Side-chain substitutions in a nanobody against a glyoxalase family protein

Target, a glyoxalase family protein from Mycobacteriales: MGPFAVPDVDFGLGKLHHVGIVVPDSEAAVQHFEDLYGLPIRLLPESHYHCRIDGIAHSTVQRLGLSIDGPPHVELLREIPETSVWQPHSGVHHLGFVVDDLAAASAALARRGAPLWMGGLGDGRCPVGTAYHRDALGLTIELLDAETAARLASRLDDVR

Starting nanobody: EVQLVESGGGVVQPGGSLRLSCAASGFTLSRYIMYWYRQAAGIERELIASIFRSGDTFYVDSVKGRFTISRDNSENTMYLQMNSLRAEDTGLYYCAKHDREPIDGGFFGLDEAYWGQGTLVTVSS

Folding the sequences together gives this model.
Amino acid sequence: MGPFAVPDVDFGLGKLHHVGIVVPDSEAAVQHFEDLYGLPIRLLPESHYHCRIDGIAHSTVQRLGLSIDGPPHVELLREIPETSVWQPHSGVHHLGFVVDDLAAASAALARRGAPLWMGGLGDGRCPVGTAYHRDALGLTIELLDAETAARLASRLDDVR
Amino acid sequence: EVQLVESGGGVVQPGGSLRLSCAASGFTLSRYIMYWYRQAAGIERELIASIFRSGDTFYVDSVKGRFTISRDNSENTMYLQMNSLRAEDTGLYYCAKHDREPIDGGFFGLDEAYWGQGTLVTVSS
Repeated sequence: MGPFAVPDVDFGLGKLHHVGIVVPDSEAAVQHFEDLYGLPIRLLPESHYHCRIDGIAHSTVQRLGLSIDGPPHVELLREIPETSVWQPHSGVHHLGFVVDDLAAASAALARRGAPLWMGGLGDGRCPVGTAYHRDALGLTIELLDAETAARLASRLDDVR
Repeated sequence: EVQLVESGGGVVQPGGSLRLSCAASGFTLSRYIMYWYRQAAGIERELIASIFRSGDTFYVDSVKGRFTISRDNSENTMYLQMNSLRAEDTGLYYCAKHDREPIDGGFFGLDEAYWGQGTLVTVSS
């Protein structure tokens, strides 16, 4: 890819949407945040999630939790032992940002040296809905499109 | 109107094979991601395999290499070939579909899925 194919002058992340934490026990984690920090988190219903991890198609059942207040949210994700993506970390698993054009933002991050790790599965090869990118600092950055952010907000409202 | 009918379950000995079928009506099976789930007594349903619109497949580790998901679009039917069966494979097997058009990688609640009635697989010596 030549230098004319990397228009990096206008790329930038916006406001933080969430801080993601992967936990082995969602109910225990909700209780932990309530007891220790007084921070209410609602667990959402289980959901199918279809993605590519390192380019390979994957299906899973995930259970998200979101802090009632936000954005930015504290986001809980259930550990999924069959993958390396959703394993417990000591601390933060990823930082999430809403972007206007997920495919374009994901491609820009990849060209700038933060490769795509996990991306939502669509008809093409570009990620749809969400995408995790890993960078040279060891951070995981999640990009999510506005439709996905709106669906999360709607699901959170349904359980309030 | 949407219907999923599983068949092909039965009693087999460990090491045996079965082929399950999921006949779909009311929709075109190849336009959706389709799933096989199983449920052992007293346990929640667990995802075991998926076939995507592209034909790509996914398997959980416990069945990978032993089970093969496939579909026949002319018959609007999905299959699960189960080889090298083990006692822990005993359970009720369901196929599933969501109620929406082809998905883009977002989240879909399990309560929004269509399920068949299931077909029982018993692996016993």

The site centres on the target's strand residues Ser47 to His50, Arg52 and Ala57 to Gln62, bordered by loops and by helical Arg151 and Arg155. Numbering is sequential along each chain, and residues not assigned to the target belong to the nanobody. All structures and binding effects here are predictions, not measurements, and may be mistaken. Each step is compared with the parent sequence, the best design up to that point.

1. Q: What does p.Phe52Gln + p.Phe108Asp do, in CDR2 and CDR3? A: It is predicted to weaken binding. Phe52 lies against target His50, Ala57 and Leu121, while Phe108 forms a backbone hydrogen bond with target His48. The variant cannot be placed reliably. Losing hydrophobic surface is a plausible cause, but the two effects cannot be separated.

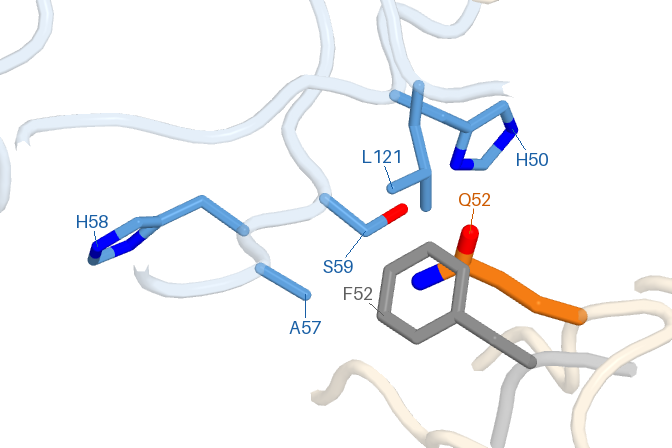
The p.Phe52Gln substitution, old side chain gray and new orange, with target His50, Ala57 and Leu121 in blue. In every panel, a dashed line is a polar contact in that particular model; the text follows the consensus of the predictions, so the two can differ.

2. Q: How does p.Gly106His, in CDR3, fare? A: Predicted binding is stronger, and this becomes the parent sequence. Glycine only grazes the target, whereas histidine rests against target Thr148 and Arg151. Phe108, Leu110 and Asp111 also gain contacts, so the benefit may involve the wider loop.

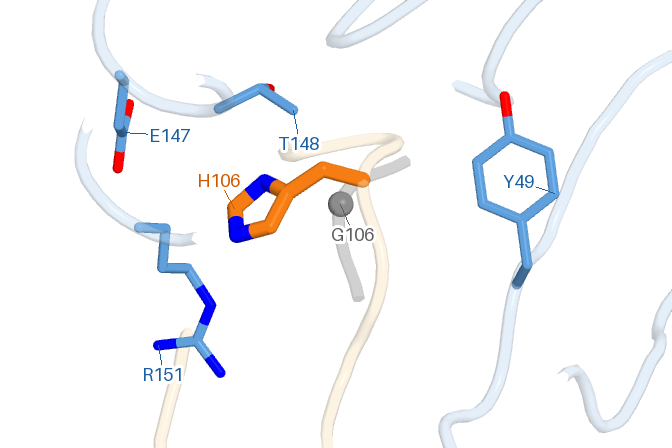
The p.Gly106His substitution with target Tyr49, Glu147, Thr148 and Arg151.

3. Q: What follows from p.Phe58Tyr, in CDR2? A: It is predicted to be harmful. Phe58 sits against target His58 and Ser59, and with tyrosine no dependable complex emerges. The only addition is a hydroxyl, which may lack room or a hydrogen-bonding partner.

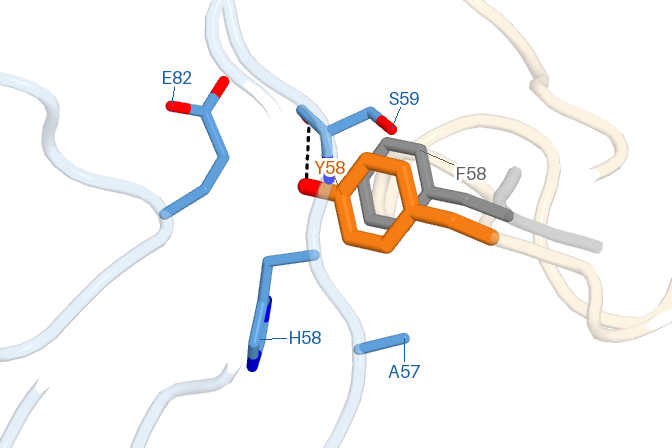
The p.Phe58Tyr substitution with target Ala57, His58, Ser59 and Glu82.

4. Q: What about p.Phe58Gly + p.Gly105Tyr, in CDR2 and CDR3? A: Predicted binding is far weaker, with no reliable placement. The pair removes the ring covering target His58 and Ser59 and adds bulk where Gly105 skims target Leu121 and Val128. Lost packing, crowding or both could be responsible.

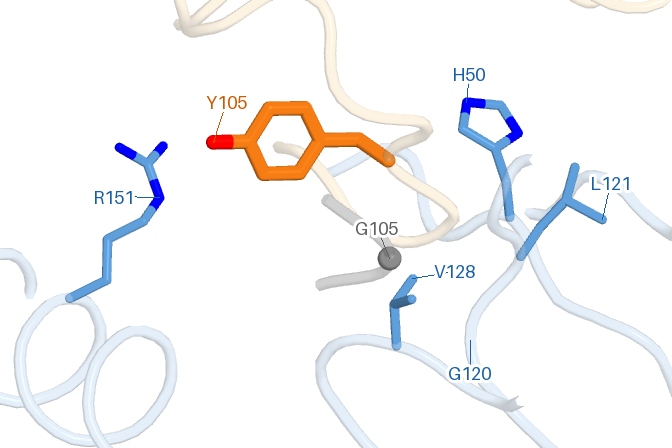
The p.Gly105Tyr substitution, overlaid on the earlier design's pose, with target His50, Leu121 and Val128.

5. Q: Does p.Asp56Glu, in CDR2, make a difference? A: It is expected to enhance affinity greatly and is carried forward. Aspartate has no steady partner, but glutamate forms a salt bridge with target Arg52. Since the charge is identical, the extra methylene probably supplies the necessary reach.

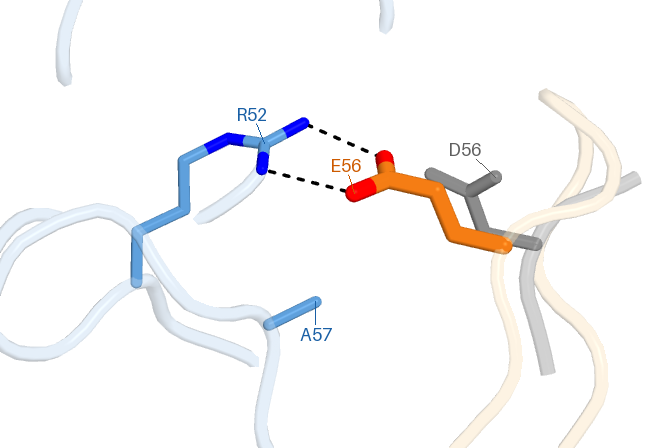
The p.Asp56Glu substitution with target Arg52 and Ala57.

6. Q: What happens with p.Arg53Thr, also in CDR2? A: The variant is predicted to bind worse. Arginine forms a salt bridge with target Asp123, which short, neutral threonine hardly reaches. That loss likely explains the result, although CDR3 contacts also shift.

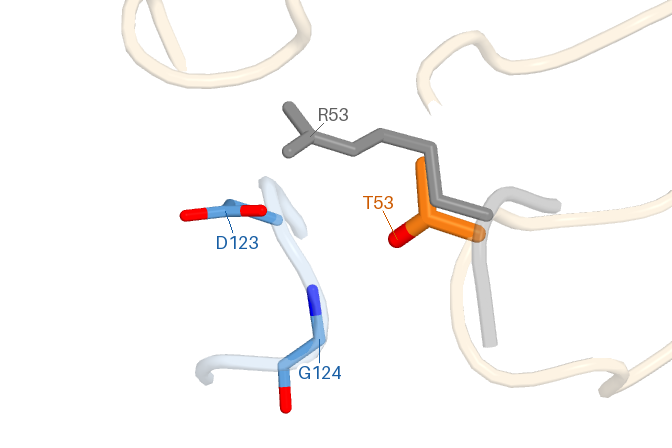
The p.Arg53Thr substitution with target Asp123 and Gly124.

7. Q: How does p.Phe58Leu + p.Phe107Gly compare? A: It is predicted to weaken binding sharply, and no trustworthy pose results. In CDR3, Phe107 nestles among target Ser47, Tyr49, Gln62 and Leu64, a patch glycine cannot fill. Position 58 loses its ring too, so neither substitution can be blamed alone.

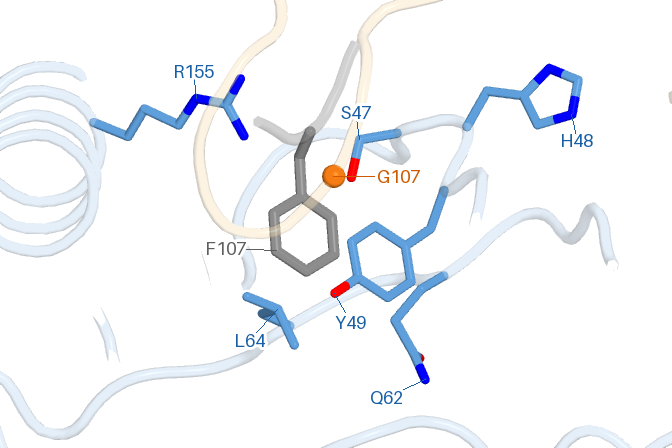
The p.Phe107Gly substitution with target Ser47, Tyr49, Gln62 and Leu64.

8. Q: What is the effect of p.Gly109Pro, in CDR3? A: It is predicted to be helpful and joins the parent sequence. Glycine merely brushes target Glu46 and Ser47, while proline leans on target Arg155. This contact, and perhaps a stiffer loop, appears to outweigh the loss of Tyr35's hydrogen bond to target His48.

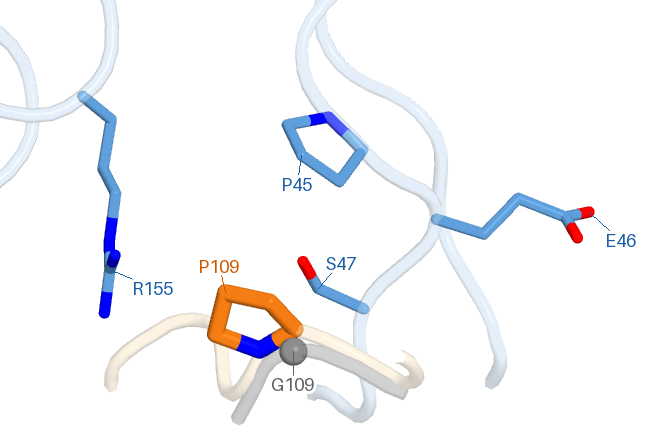
The p.Gly109Pro substitution with target Glu46, Ser47 and Arg155.

9. Q: What does p.Gly105Leu do? A: It is expected to reduce affinity. Glycine lies near target Tyr49, Leu121 and Val128, yet the larger leucine only grazes target Leu121. Its neighbours gain some contacts, but His106 leaves target Arg151 and Phe107 leaves target Gln62. The added bulk seems to displace the loop.

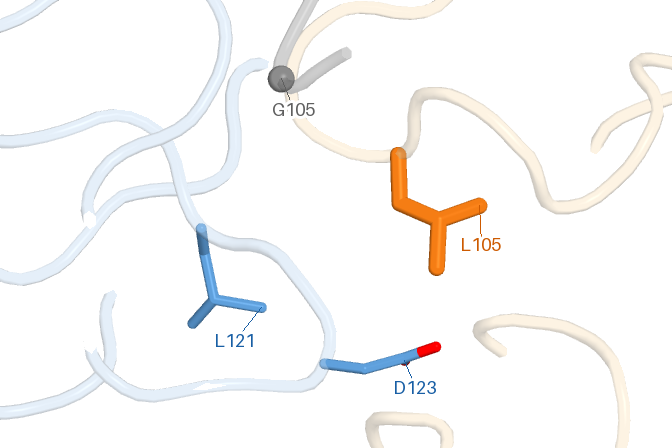
The p.Gly105Leu substitution, with the old binder overlaid on the new pose, beside target Leu121 and Asp123.

10. Q: How does p.Glu56Tyr fare? A: The variant is predicted to bind much worse and has no convincing placement. Glu56 touches target Ala57 and pairs with target Arg52. A bulky, neutral ring cannot reproduce that salt bridge, which suggests that charge matters here as well as reach.

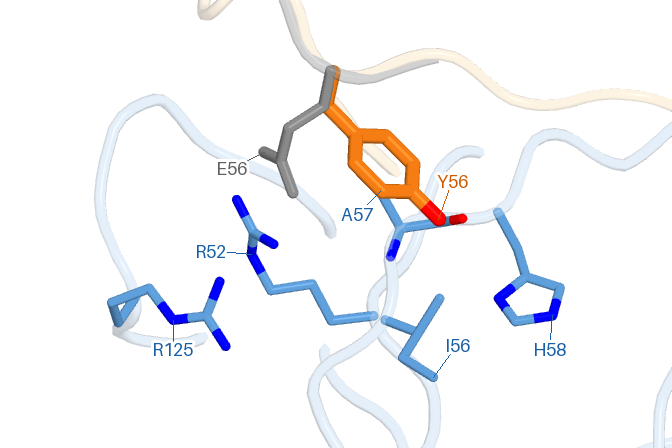
The p.Glu56Tyr substitution, overlaid on the earlier design's pose, with target Arg52, Ala57 and Arg125.

11. Q: What comes of p.Gly105Ile + p.Leu110Val, both in CDR3? A: Predicted binding is weaker. Valine keeps leucine's backbone hydrogen bond to target Glu46 and all its packing partners. Isoleucine only skims target Arg151, and His106 and Phe107 lose the same contacts as in step 9. This points toward position 105 without clearing valine.

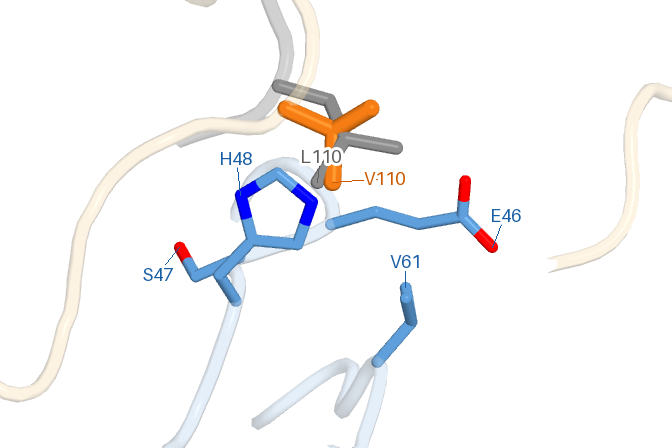
The p.Leu110Val substitution with target Glu46, Ser47, His48 and Val61.

12. Q: What about p.Ser50Gln + p.Leu110Trp, in CDR2 and CDR3? A: The pair is predicted to be very harmful. Ser50 hydrogen-bonds to target Ser59, and Leu110 fits against target Glu46, Ser47, His48 and Val61. Both replacements are larger and may crowd the strands, but the variant's pose is too uncertain to tell.

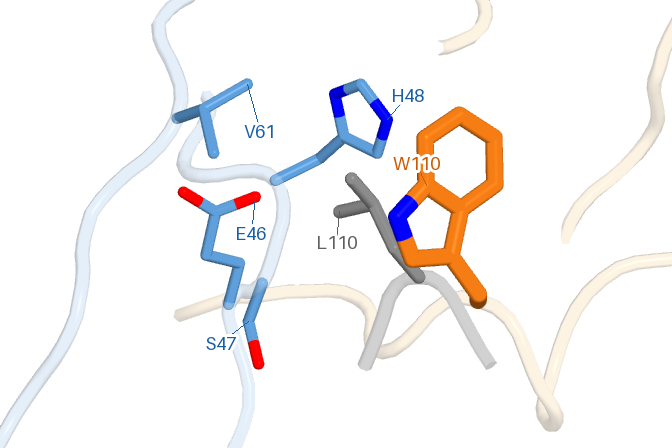
The p.Leu110Trp substitution with target Glu46, Ser47, His48 and Val61.

13. Q: What follows from p.Phe58Val? A: It is expected to reduce affinity greatly. Valine still meets target His58 and Ser59 and adds target Ala57, with mixed changes elsewhere, so the contacts do not explain so large a drop. Together with step 3, this suggests a preference for phenylalanine's flat, nonpolar ring.

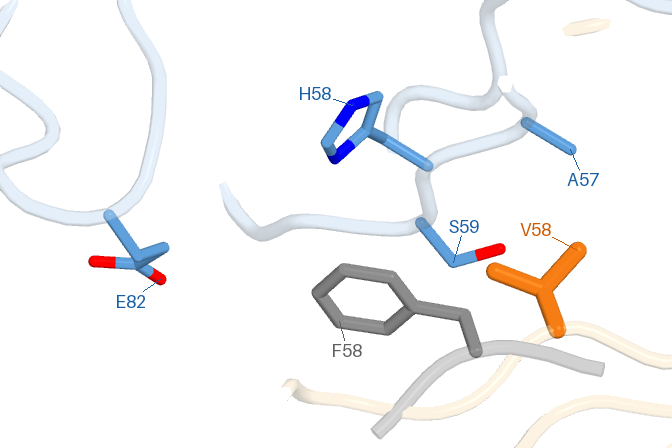
The p.Phe58Val substitution with target Ala57, His58, Ser59 and Glu82.

14. Q: How does p.His106Gly + p.Phe108Asn compare? A: It is predicted to strengthen binding, and both are kept. His106's contacts with target Glu147, Thr148 and Arg151 disappear, and position 108 leaves target His50 while keeping its backbone bond. In exchange, Tyr35 regains its hydrogen bond to target His48, Ile103 meets target Arg151, and Arg100 no longer sits near that like charge. Since histidine is favored over glycine in step 2, the gain may depend on Asn108 or on the loop now containing Pro109.

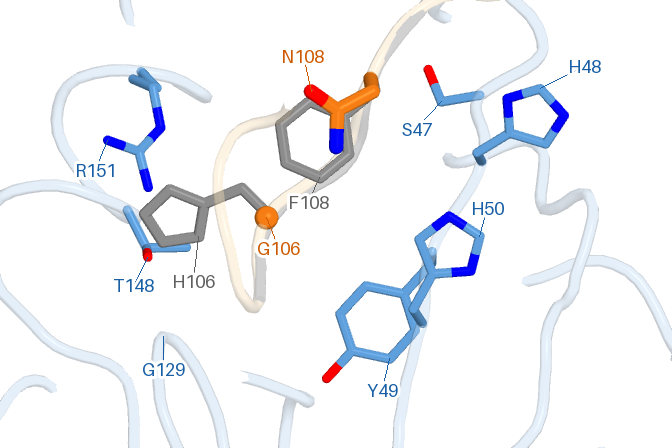
The p.His106Gly + p.Phe108Asn substitutions with target His48, His50, Thr148 and Arg151.

15. Q: What does p.Asn108Ser do? A: The variant is predicted to bind worse. Both residues make the same backbone hydrogen bond with target His48, so the contacts leave the difference unexplained.

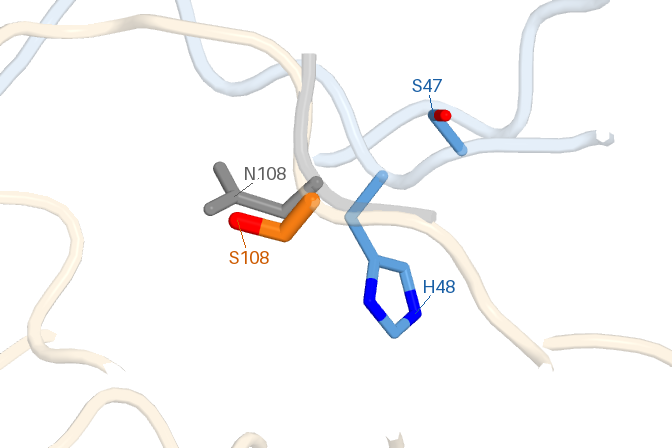
The p.Asn108Ser substitution with target Ser47 and His48.

16. Q: What happens with p.His98Asp + p.Asn108Tyr, both in CDR3? A: Predicted binding is stronger, and both are retained. Like histidine, Asp98 touches and hydrogen-bonds to target His48. Tyr108 keeps the backbone bond and adds packing against target His48 and His50. That aromatic surface may offset new like-charge approaches, Arg100 to target Arg151 and Asp104 to target Glu147, but neither substitution is tested alone.

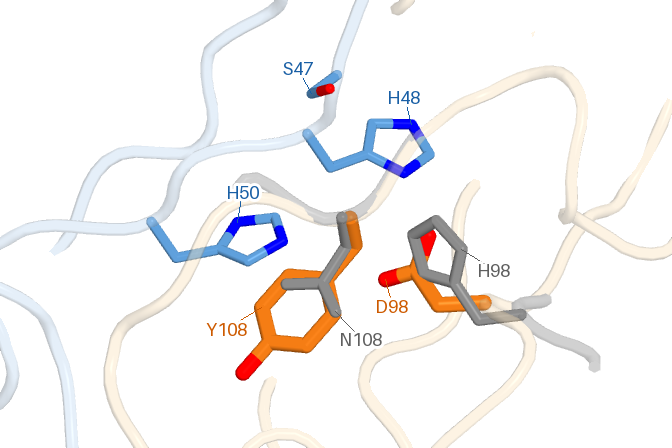
The p.His98Asp + p.Asn108Tyr substitutions with target Ser47, His48 and His50.

The best design overall comes from step 16. It differs from the start by p.Asp56Glu + p.His98Asp + p.Phe108Tyr + p.Gly109Pro and is predicted to bind far better, with a confidently modelled interface.

Its sequence: EVQLVESGGGVVQPGGSLRLSCAASGFTLSRYIMYWYRQAAGIERELIASIFRSGETFYVDSVKGRFTISRDNSENTMYLQMNSLRAEDTGLYYCAKDDREPIDGGFYPLDEAYWGQGTLVTVSS

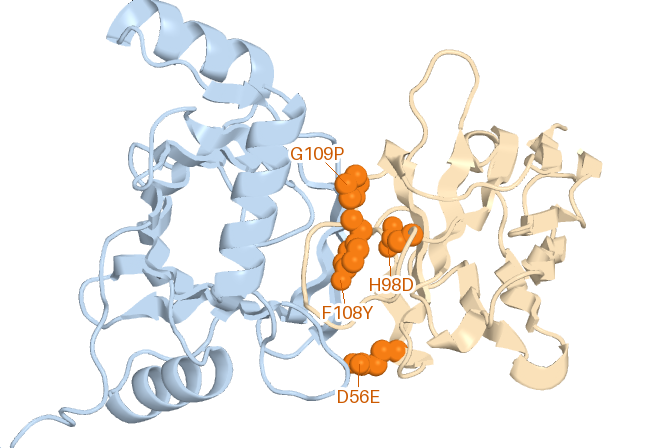
The whole final complex, target pale blue and binder pale orange, with side chains that differ from the start as orange spheres.

Against this target, the predictions favor aromatic cover of the strands: Phe58 on target His58 and Ser59, and, on evidence from paired substitutions only, Phe52 on target His50 and Phe107 on target Tyr49. They also favor long, complementary charged side chains, with Glu56 facing target Arg52 and Arg53 facing target Asp123.

Around target His48 and His50, the preferred model uses Tyr35, Tyr37, Asp98 and Tyr108 for packing and hydrogen bonds, although position 108 need not always be aromatic. CDR3 pairs its backbone with the target at 108 and 110 and does best with glycine at 105 and proline at 109, while the choice at 106 appears to depend on its neighbours. The predictions argue against bulk at 105, enlarging 50 and 110 together, removing either CDR2 salt bridge, and replacing Phe58, even with tyrosine.